# Editing a minibinder against an Actinomycetes antibiotic biosynthesis monooxygenase

Target, an antibiotic biosynthesis monooxygenase from an Actinomycetes bacterium: MWARVSTYQFPHENVDQTLDQFNEALGSLAEPGLKRAELLVDRQSGKGMTITVWESEDALQASVDAANRIRSGAADASGASILDVQHYELVRDEAY

Starting binder, 83 residues: SEEEEKERAKEKFEEALAEVFELLEEYRETGDTSEASKKALRKAVSRAKFYIGLLVSFGDSEELEELKEEVEGFLEEVLEEIR

Structure prediction before any mutation:
Amino acid sequence: MWARVSTYQFPHENVDQTLDQFNEALGSLAEPGLKRAELLVDRQSGKGMTITVWESEDALQASVDAANRIRSGAADASGASILDVQHYELVRDEAY
Amino acid sequence: SEEEEKERAKEKFEEALAEVFELLEEYRETGDTSEASKKALRKAVSRAKFYIGLLVSFGDSEELEELKEEVEGFLEEVLEEIR
């Protein structure tokens, strides 16, 4: 499996409103091969992170344009800054 | 596809905007100024704002950009009313 990890600086004001925008964006992502998505926040610093996990590298790559649109949409609507977007191979994926 | 993506965004926008109208009418009629009522309305506003922005991002028409400006103006007025 493969993952896209994106990091953000959220505005320190209206963090819950920013999270609503990113929840909507992730919920709108309907690309084939999406397995799961997580949204993380450190409320003190305003640092945010999204993690999307895909069944294959091909599925991850096919999703790039749609993911770019929804990421930019959430950032624009909330005033968040996109810090980084990276692709990773998921080497360990265990549920306890 | 991009066309299916755009159609879903349009449907979600229409749903979110309808919910804003519904909750705003209820807010005005009942006078319910509770934080729970305001939070529900703010969430509907956030959804409508997201989906109109997403629709415009496909770059298809000046009409959509004008609609976005009108909708965002209306949504800001709603937020001011329930502040």

The site covers two largely helical stretches of the target, Asp16 to Glu31 and Ala66 to Ala77. The binder meets it mainly through helix 2. Binder Phe50 lies against target Glu24, Ala25, Ile70, Gly73 and Ala74, while binder Glu5, Leu54 and Phe58 gather at target Arg69.

All structures and outcomes here are computed, and no binding has been measured. Each mutant is made from the best design so far, called the reference, and compared with it.

## L24A + G53S

With L24A + G53S in the binder, the target is predicted to find it a much tighter partner. Binder position 24 makes no steady contact either way. Gly53 had none, but Ser53 rests on target Gly73, Asp76 and Ala77 and hydrogen-bonds to Asp76, which also gains a salt bridge from binder Lys68. The serine is the likelier cause, though it is not tested alone. This mutant becomes the reference.

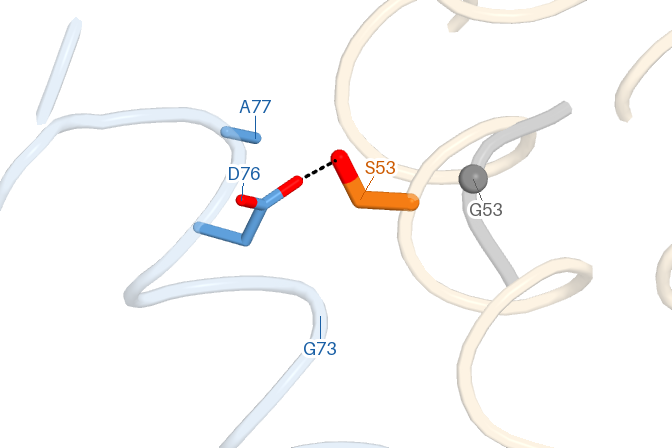
G53S beside target Gly73, Asp76 and Ala77, with the old side chain gray, the new one orange and target residues blue. Dashes in these pictures mark polar contacts in a single prediction; the discussion ignores those that don't recur across predictions.

## L54Y

Compared with the reference, L54Y produces tighter predicted binding. Binder Tyr54 touches target Arg69 and Ile70 as the leucine did, and binder Ser57 gains a hydrogen bond to the Arg69 backbone. A broad ring may cover the arginine and isoleucine better than leucine can. The edit is carried forward.

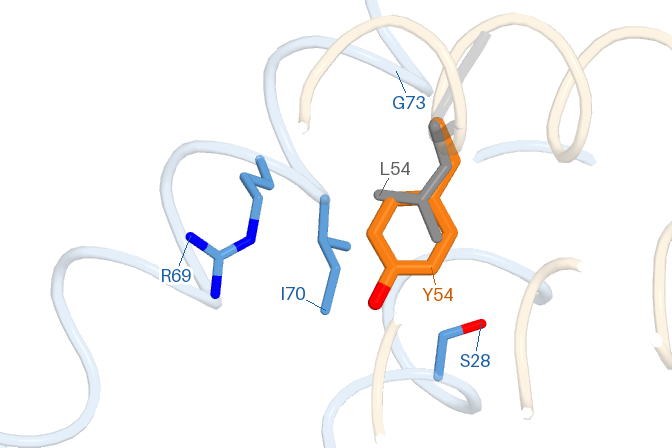
L54Y with target Ser28, Arg69, Ile70 and Gly73.

## R8Y

The modelled interaction between the target and the R8Y variant suffers badly. Binder Arg8 only grazes target Ala30, and with tyrosine there the complex cannot be placed reliably. So slight a contact does not explain the loss. Arg8 stays.

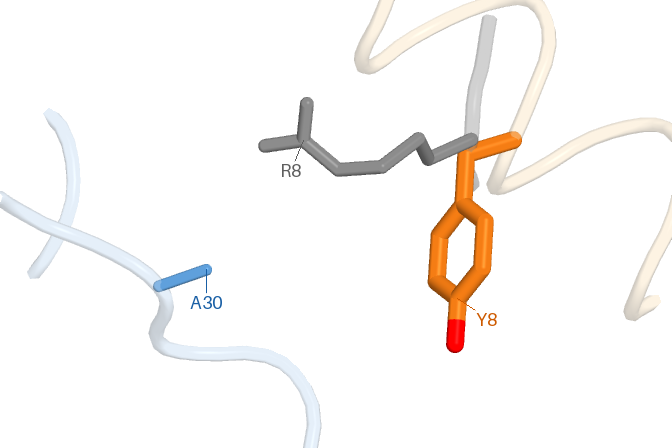
R8Y near target Ala30.

## E22R

Predicted binding after E22R is essentially unchanged. Neither Glu22 nor Arg22 on binder helix 1 keeps a contact with the target, which probably explains why reversing the charge matters so little. The reference stands.

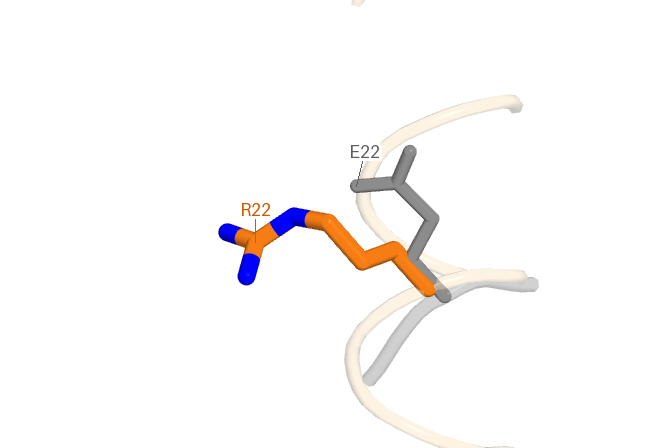
E22R, with no target residue close enough to draw.

## F50W + Y54F + S57D + K68E

The binder carrying F50W + Y54F + S57D + K68E falls far short of the reference in predicted binding, with no dependable pose. The edits enlarge the central Phe50, strip the hydroxyl from Tyr54 and put a charge where Ser57 met the backbone of target Arg69. K68E also replaces the salt-bridge partner of target Asp76 with a like charge. Any of these could contribute, and none is kept.

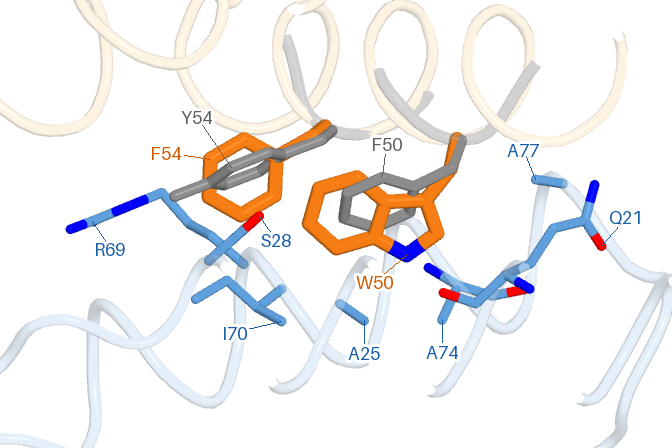
F50W and Y54F laid onto the earlier design's pose, with target residues including Ala25, Arg69, Ile70 and Ala74.

## R42T + K43N + S46Q + F58I

With R42T + K43N + S46Q + F58I, the target is expected to find the binder a much looser partner. In the reference, binder Arg42, Lys43 and Ser46 line up along target Gln17, Asp20 and Gln21, and binder Phe58 leans on target Arg69. The mutant has no reliable pose. Losing two positive charges near Asp20 may hurt, but the edits cannot be separated. All are dropped.

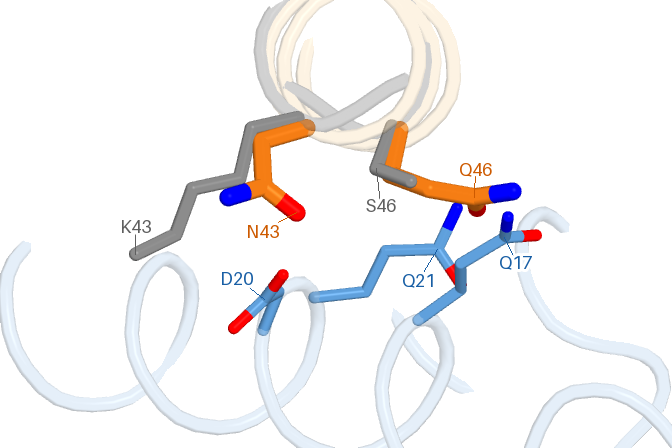
S46Q and K43N laid onto the earlier design's pose, with target Gln17, Asp20 and Gln21.

## S46Q + F50V

Against the reference, S46Q + F50V produces far weaker predicted binding, again without a trustworthy pose. Valine is probably too short to span both target helices as binder Phe50 does. Glutamine may also crowd the place where binder Ser46 meets target Gln21. Neither edit is kept.

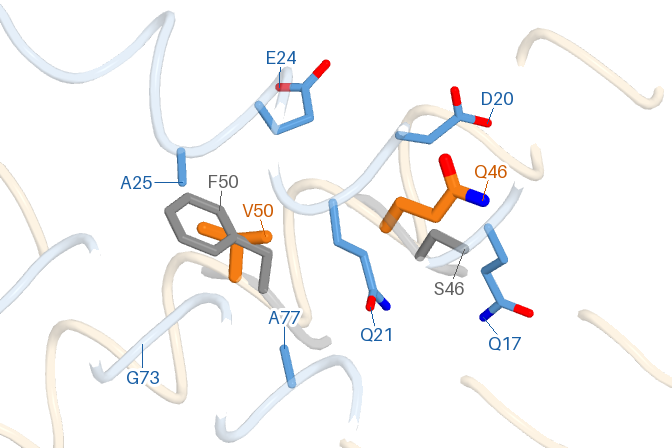
F50V and S46Q with target residues including Gln21, Glu24, Ala25 and Gly73.

## E35Y + K39R + R42Q + S57A

The computed interaction between the target and the E35Y + K39R + R42Q + S57A variant benefits. Binder Arg39 forms a salt bridge with target Asp20, where the lysine had no steady contact. Binder Ala57 gives up the serine's hydrogen bond but still touches target Arg69, and binder Phe50 regains a contact with target Ile70. Binder position 35 stays clear of the target, and 42 still only brushes target Gln17. The salt bridge is a plausible but unisolated cause. All four edits enter the reference.

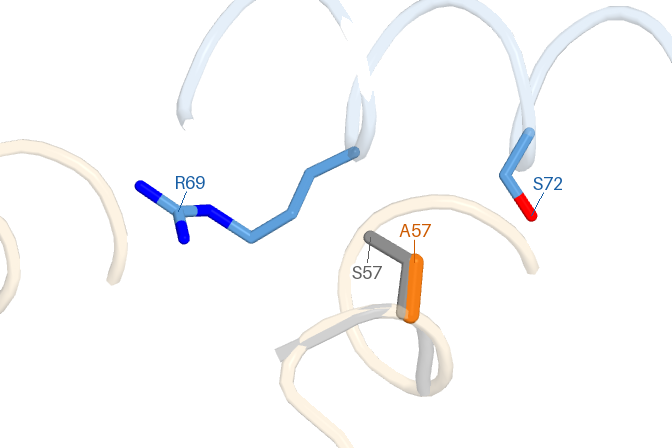
S57A beside target Arg69 and Ser72.

## E2I + R39Y + S46Q + A57F

Predicted binding after E2I + R39Y + S46Q + A57F is sharply reduced. Binder Gln46 adds hydrogen bonds to target Gln17 and Gln21, and binder Phe57 spreads over target Arg69, Ser72, Gly73 and Asp76. However, the salt bridges from binder Glu2 to target Arg69 and binder Arg39 to target Asp20 vanish, although binder Lys43 takes up the latter. The added bulk may also unseat Phe50, which leaves target Ile70. The reference stands.

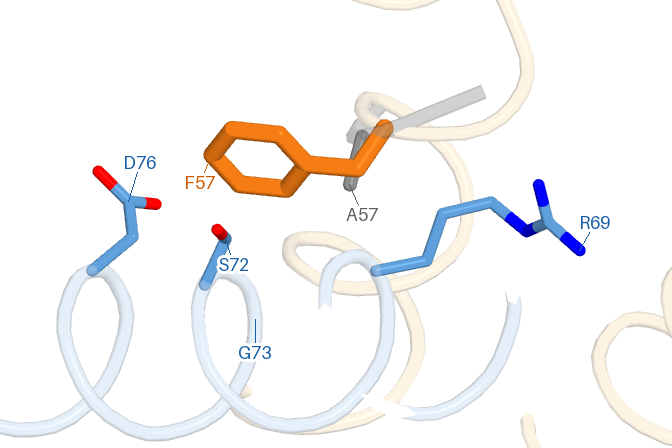
A57F with target Arg69, Ser72, Gly73 and Asp76.

## E2Q + E5I

The binder carrying E2Q + E5I is predicted to bind far less well than the reference. Both binder glutamates formed salt bridges with target Arg69. Gln2 now has no steady contact, and Ile5 only skims target Glu31. Relieving the repulsion between binder Glu5 and Glu31 apparently cannot repay the lost charge pairing. Both glutamates stay.

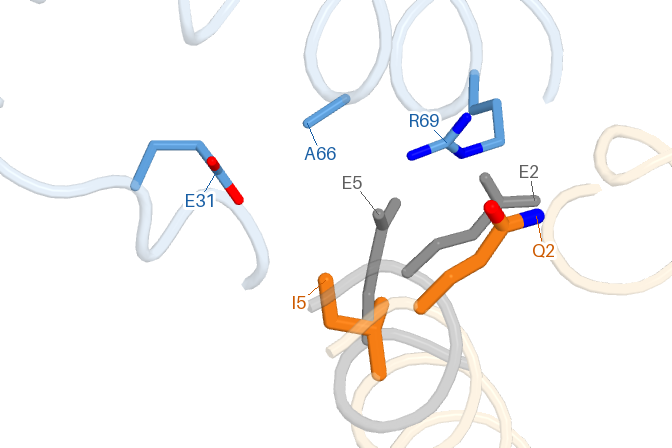
E5I and E2Q with target Glu31, Ala66 and Arg69.

## E72D

If E72D is built into the binder, the target is predicted to find it much the same partner. Binder Glu72 on helix 3 sits near the like charge of target Asp76, and the shorter aspartate withdraws from it. That repulsion seems to cost little. The edit is not kept.

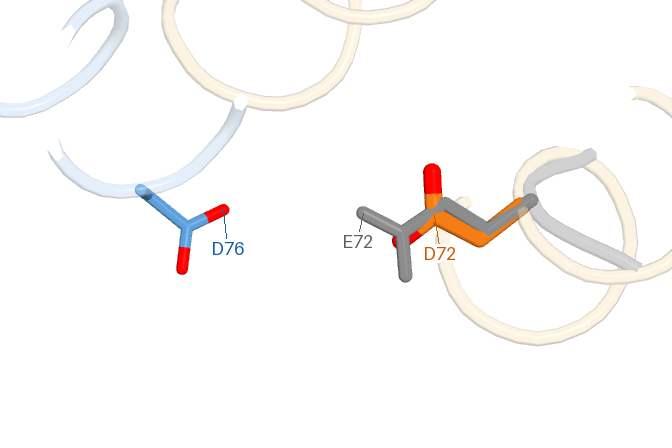
E72D near target Asp76.

## F50W

Compared with the reference, F50W produces looser predicted binding. Binder Trp50 touches the same target residues as phenylalanine, but binder Tyr54 leaves target Arg69 for Ser28, and binder Glu5 loses target Ala66. The larger ring appears to fit only by displacing its neighbours. Phe50 stays.

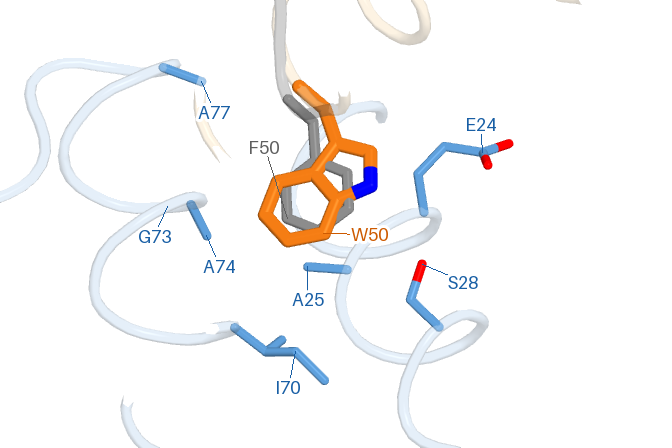
F50W with target residues including Glu24, Ala25, Ile70, Gly73 and Ala74.

## Y51N + F58Q

The modelled interaction between the target and the Y51N + F58Q variant suffers heavily. Binder Asn51 keeps the hydrogen bond to target Glu24 but loses the tyrosine's packing against it. Binder Gln58 still touches target Arg69, while binder Phe50 slips off target Ile70. New polar contacts from binder Lys12 to target Glu24 and Ser28 seem a poor substitute for the two rings. Both edits are dropped.

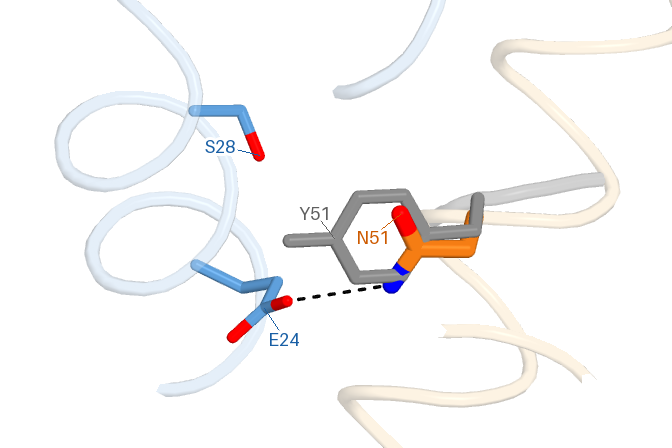
Y51N with target Glu24 and Ser28.

## S46N + F50T

Predicted binding after S46N + F50T is greatly reduced. Binder Asn46 reaches further, touching target Gln17 and hydrogen-bonding to Asp20. Binder Thr50, though, retains only target Ala25 from the broad patch that phenylalanine covered. Exposing that largely nonpolar surface is the likelier cause. The reference stands.

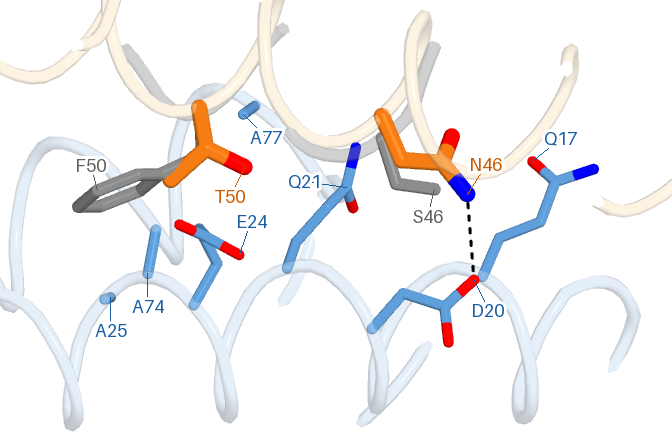
F50T and S46N with target residues including Gln17, Asp20, Gln21 and Ala25.

## Y51H

The binder carrying Y51H roughly matches the reference in predicted binding. Binder His51 lies against target Glu24 without the tyrosine's hydrogen bond. Asn51 kept the bond and lost the packing, so the ring may matter more, although that mutant also carried F58Q. Tyr51 is retained.

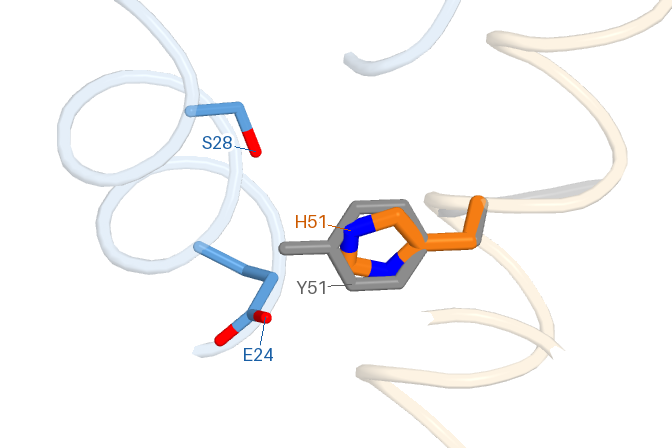
Y51H with target Glu24 and Ser28.

## L64V

With L64V in the binder, the target is expected to find it an equivalent partner. Neither leucine nor valine at this helix 3 position holds a target contact, and the smaller hydrophobic side chain seems tolerated. The reference is unchanged.

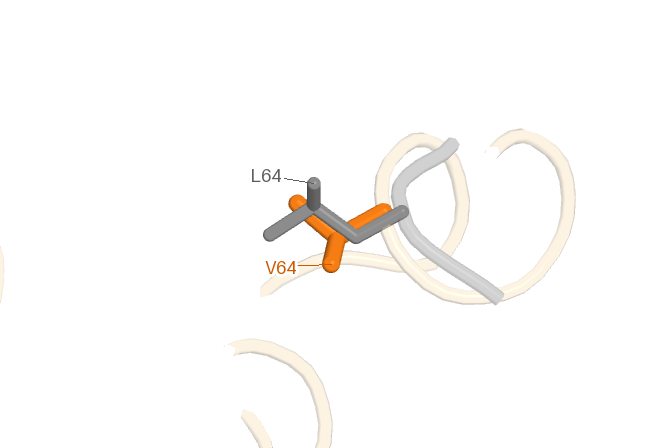
L64V, with no target residue near enough to draw.

## Q42H + K49Y

Against the reference, Q42H + K49Y produces weaker predicted binding. Binder His42 gains a hydrogen bond to target Gln17. Binder Lys49 lay along target Ala77 and hydrogen-bonded to its backbone, whereas Tyr49 only grazes Ala77 and Gln21. A flexible, positive side chain probably suits this helix end better than a rigid ring. Neither edit is kept.

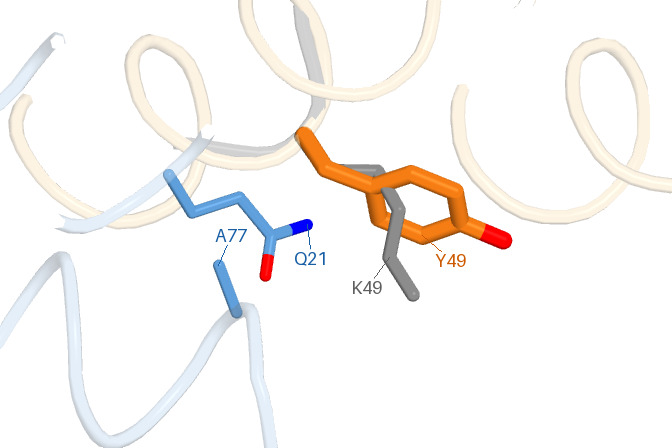
K49Y with target Gln21 and Ala77.

## F50L + K68H

The computed interaction between the target and the F50L + K68H variant suffers greatly. Binder Leu50 holds target Glu24, Ala25 and Ala74 but misses Gln21, Ile70 and Gly73. Binder His68 loses the lysine's salt bridge to target Asp76. Both losses may count, and both edits are dropped.

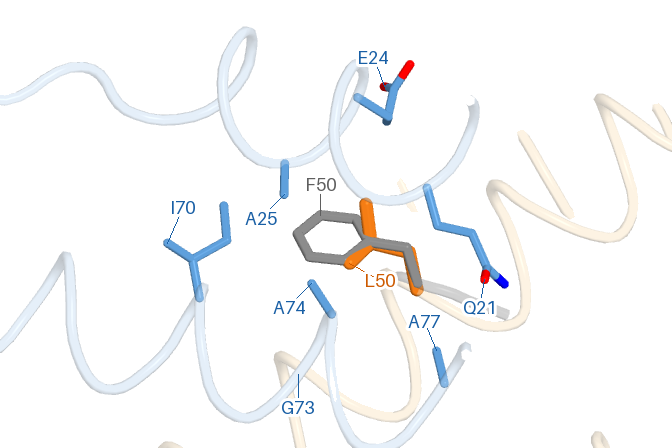
F50L with target residues including Gln21, Ala25, Ile70, Gly73 and Ala74.

## S46R + Y51H + K68N + E72A

Predicted binding after S46R + Y51H + K68N + E72A is much reduced. Binder Arg46 hydrogen-bonds to target Gln17 and Gln21, and binder His51, tolerated alone, stays on target Glu24. Binder Ala72 removes a like charge near target Asp76, but Asp76 loses both its salt bridge from binder position 68 and its contacts with binder Ser53. That release may explain the drop, though Arg46 could also be shifting the helix. The reference stands.

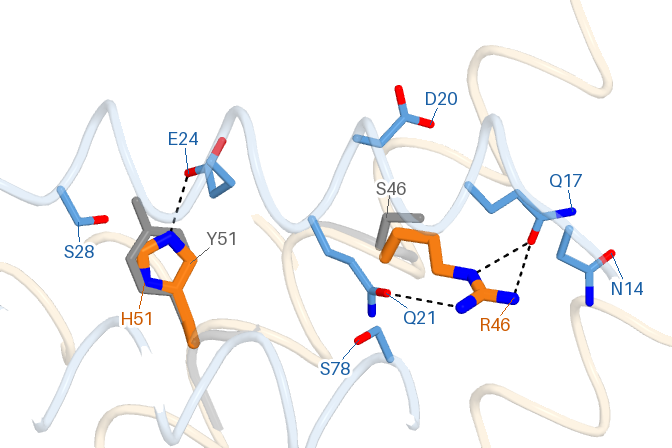
S46R and Y51H with target residues including Gln17, Asp20, Gln21 and Glu24.

## The final design and what the target wants

The best design carries L24A + E35Y + K39R + R42Q + G53S + L54Y + S57A. It has a confidently modelled interface and is predicted to bind far better than the start.

Final binder: SEEEEKERAKEKFEEALAEVFELAEEYRETGDTSYASKRALQKAVSRAKFYISYLVAFGDSEELEELKEEVEGFLEEVLEEIR

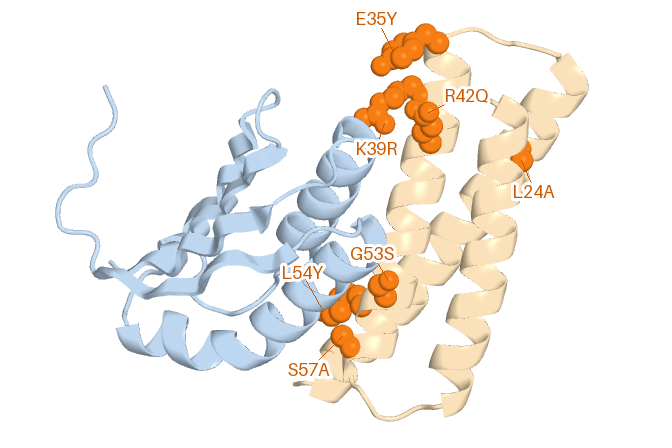
The whole final complex, target pale blue and binder pale orange, with side chains that differ from the start as orange spheres.

The predictions favor phenylalanine at binder position 50, spanning target Ala25, Ile70, Gly73 and Ala74. Tryptophan does worse, and every smaller residue tried, always alongside another edit, does far worse. Around it they favor tyrosine at 54 against target Arg69 and Ile70, and tyrosine or histidine at 51 against target Glu24. The best design also keeps Phe58 and has small residues at 46, 53 and 57.

At the rim, the predictions favor complementary charge and hydrogen bonding: binder Glu2 and Glu5 for target Arg69, binder Arg39 for target Asp20, binder Ser53 and Lys68 for target Asp76, and binder Lys49 for the backbone of target Ala77. This evidence comes from combined edits, so individual contributions remain uncertain.

The changes to avoid are resizing Phe50, neutralizing the partners of target Arg69 or Asp76, and putting tyrosine at binder position 8. Larger residues at binder position 46 can add hydrogen bonds, yet every mutant carrying one is predicted to bind far worse.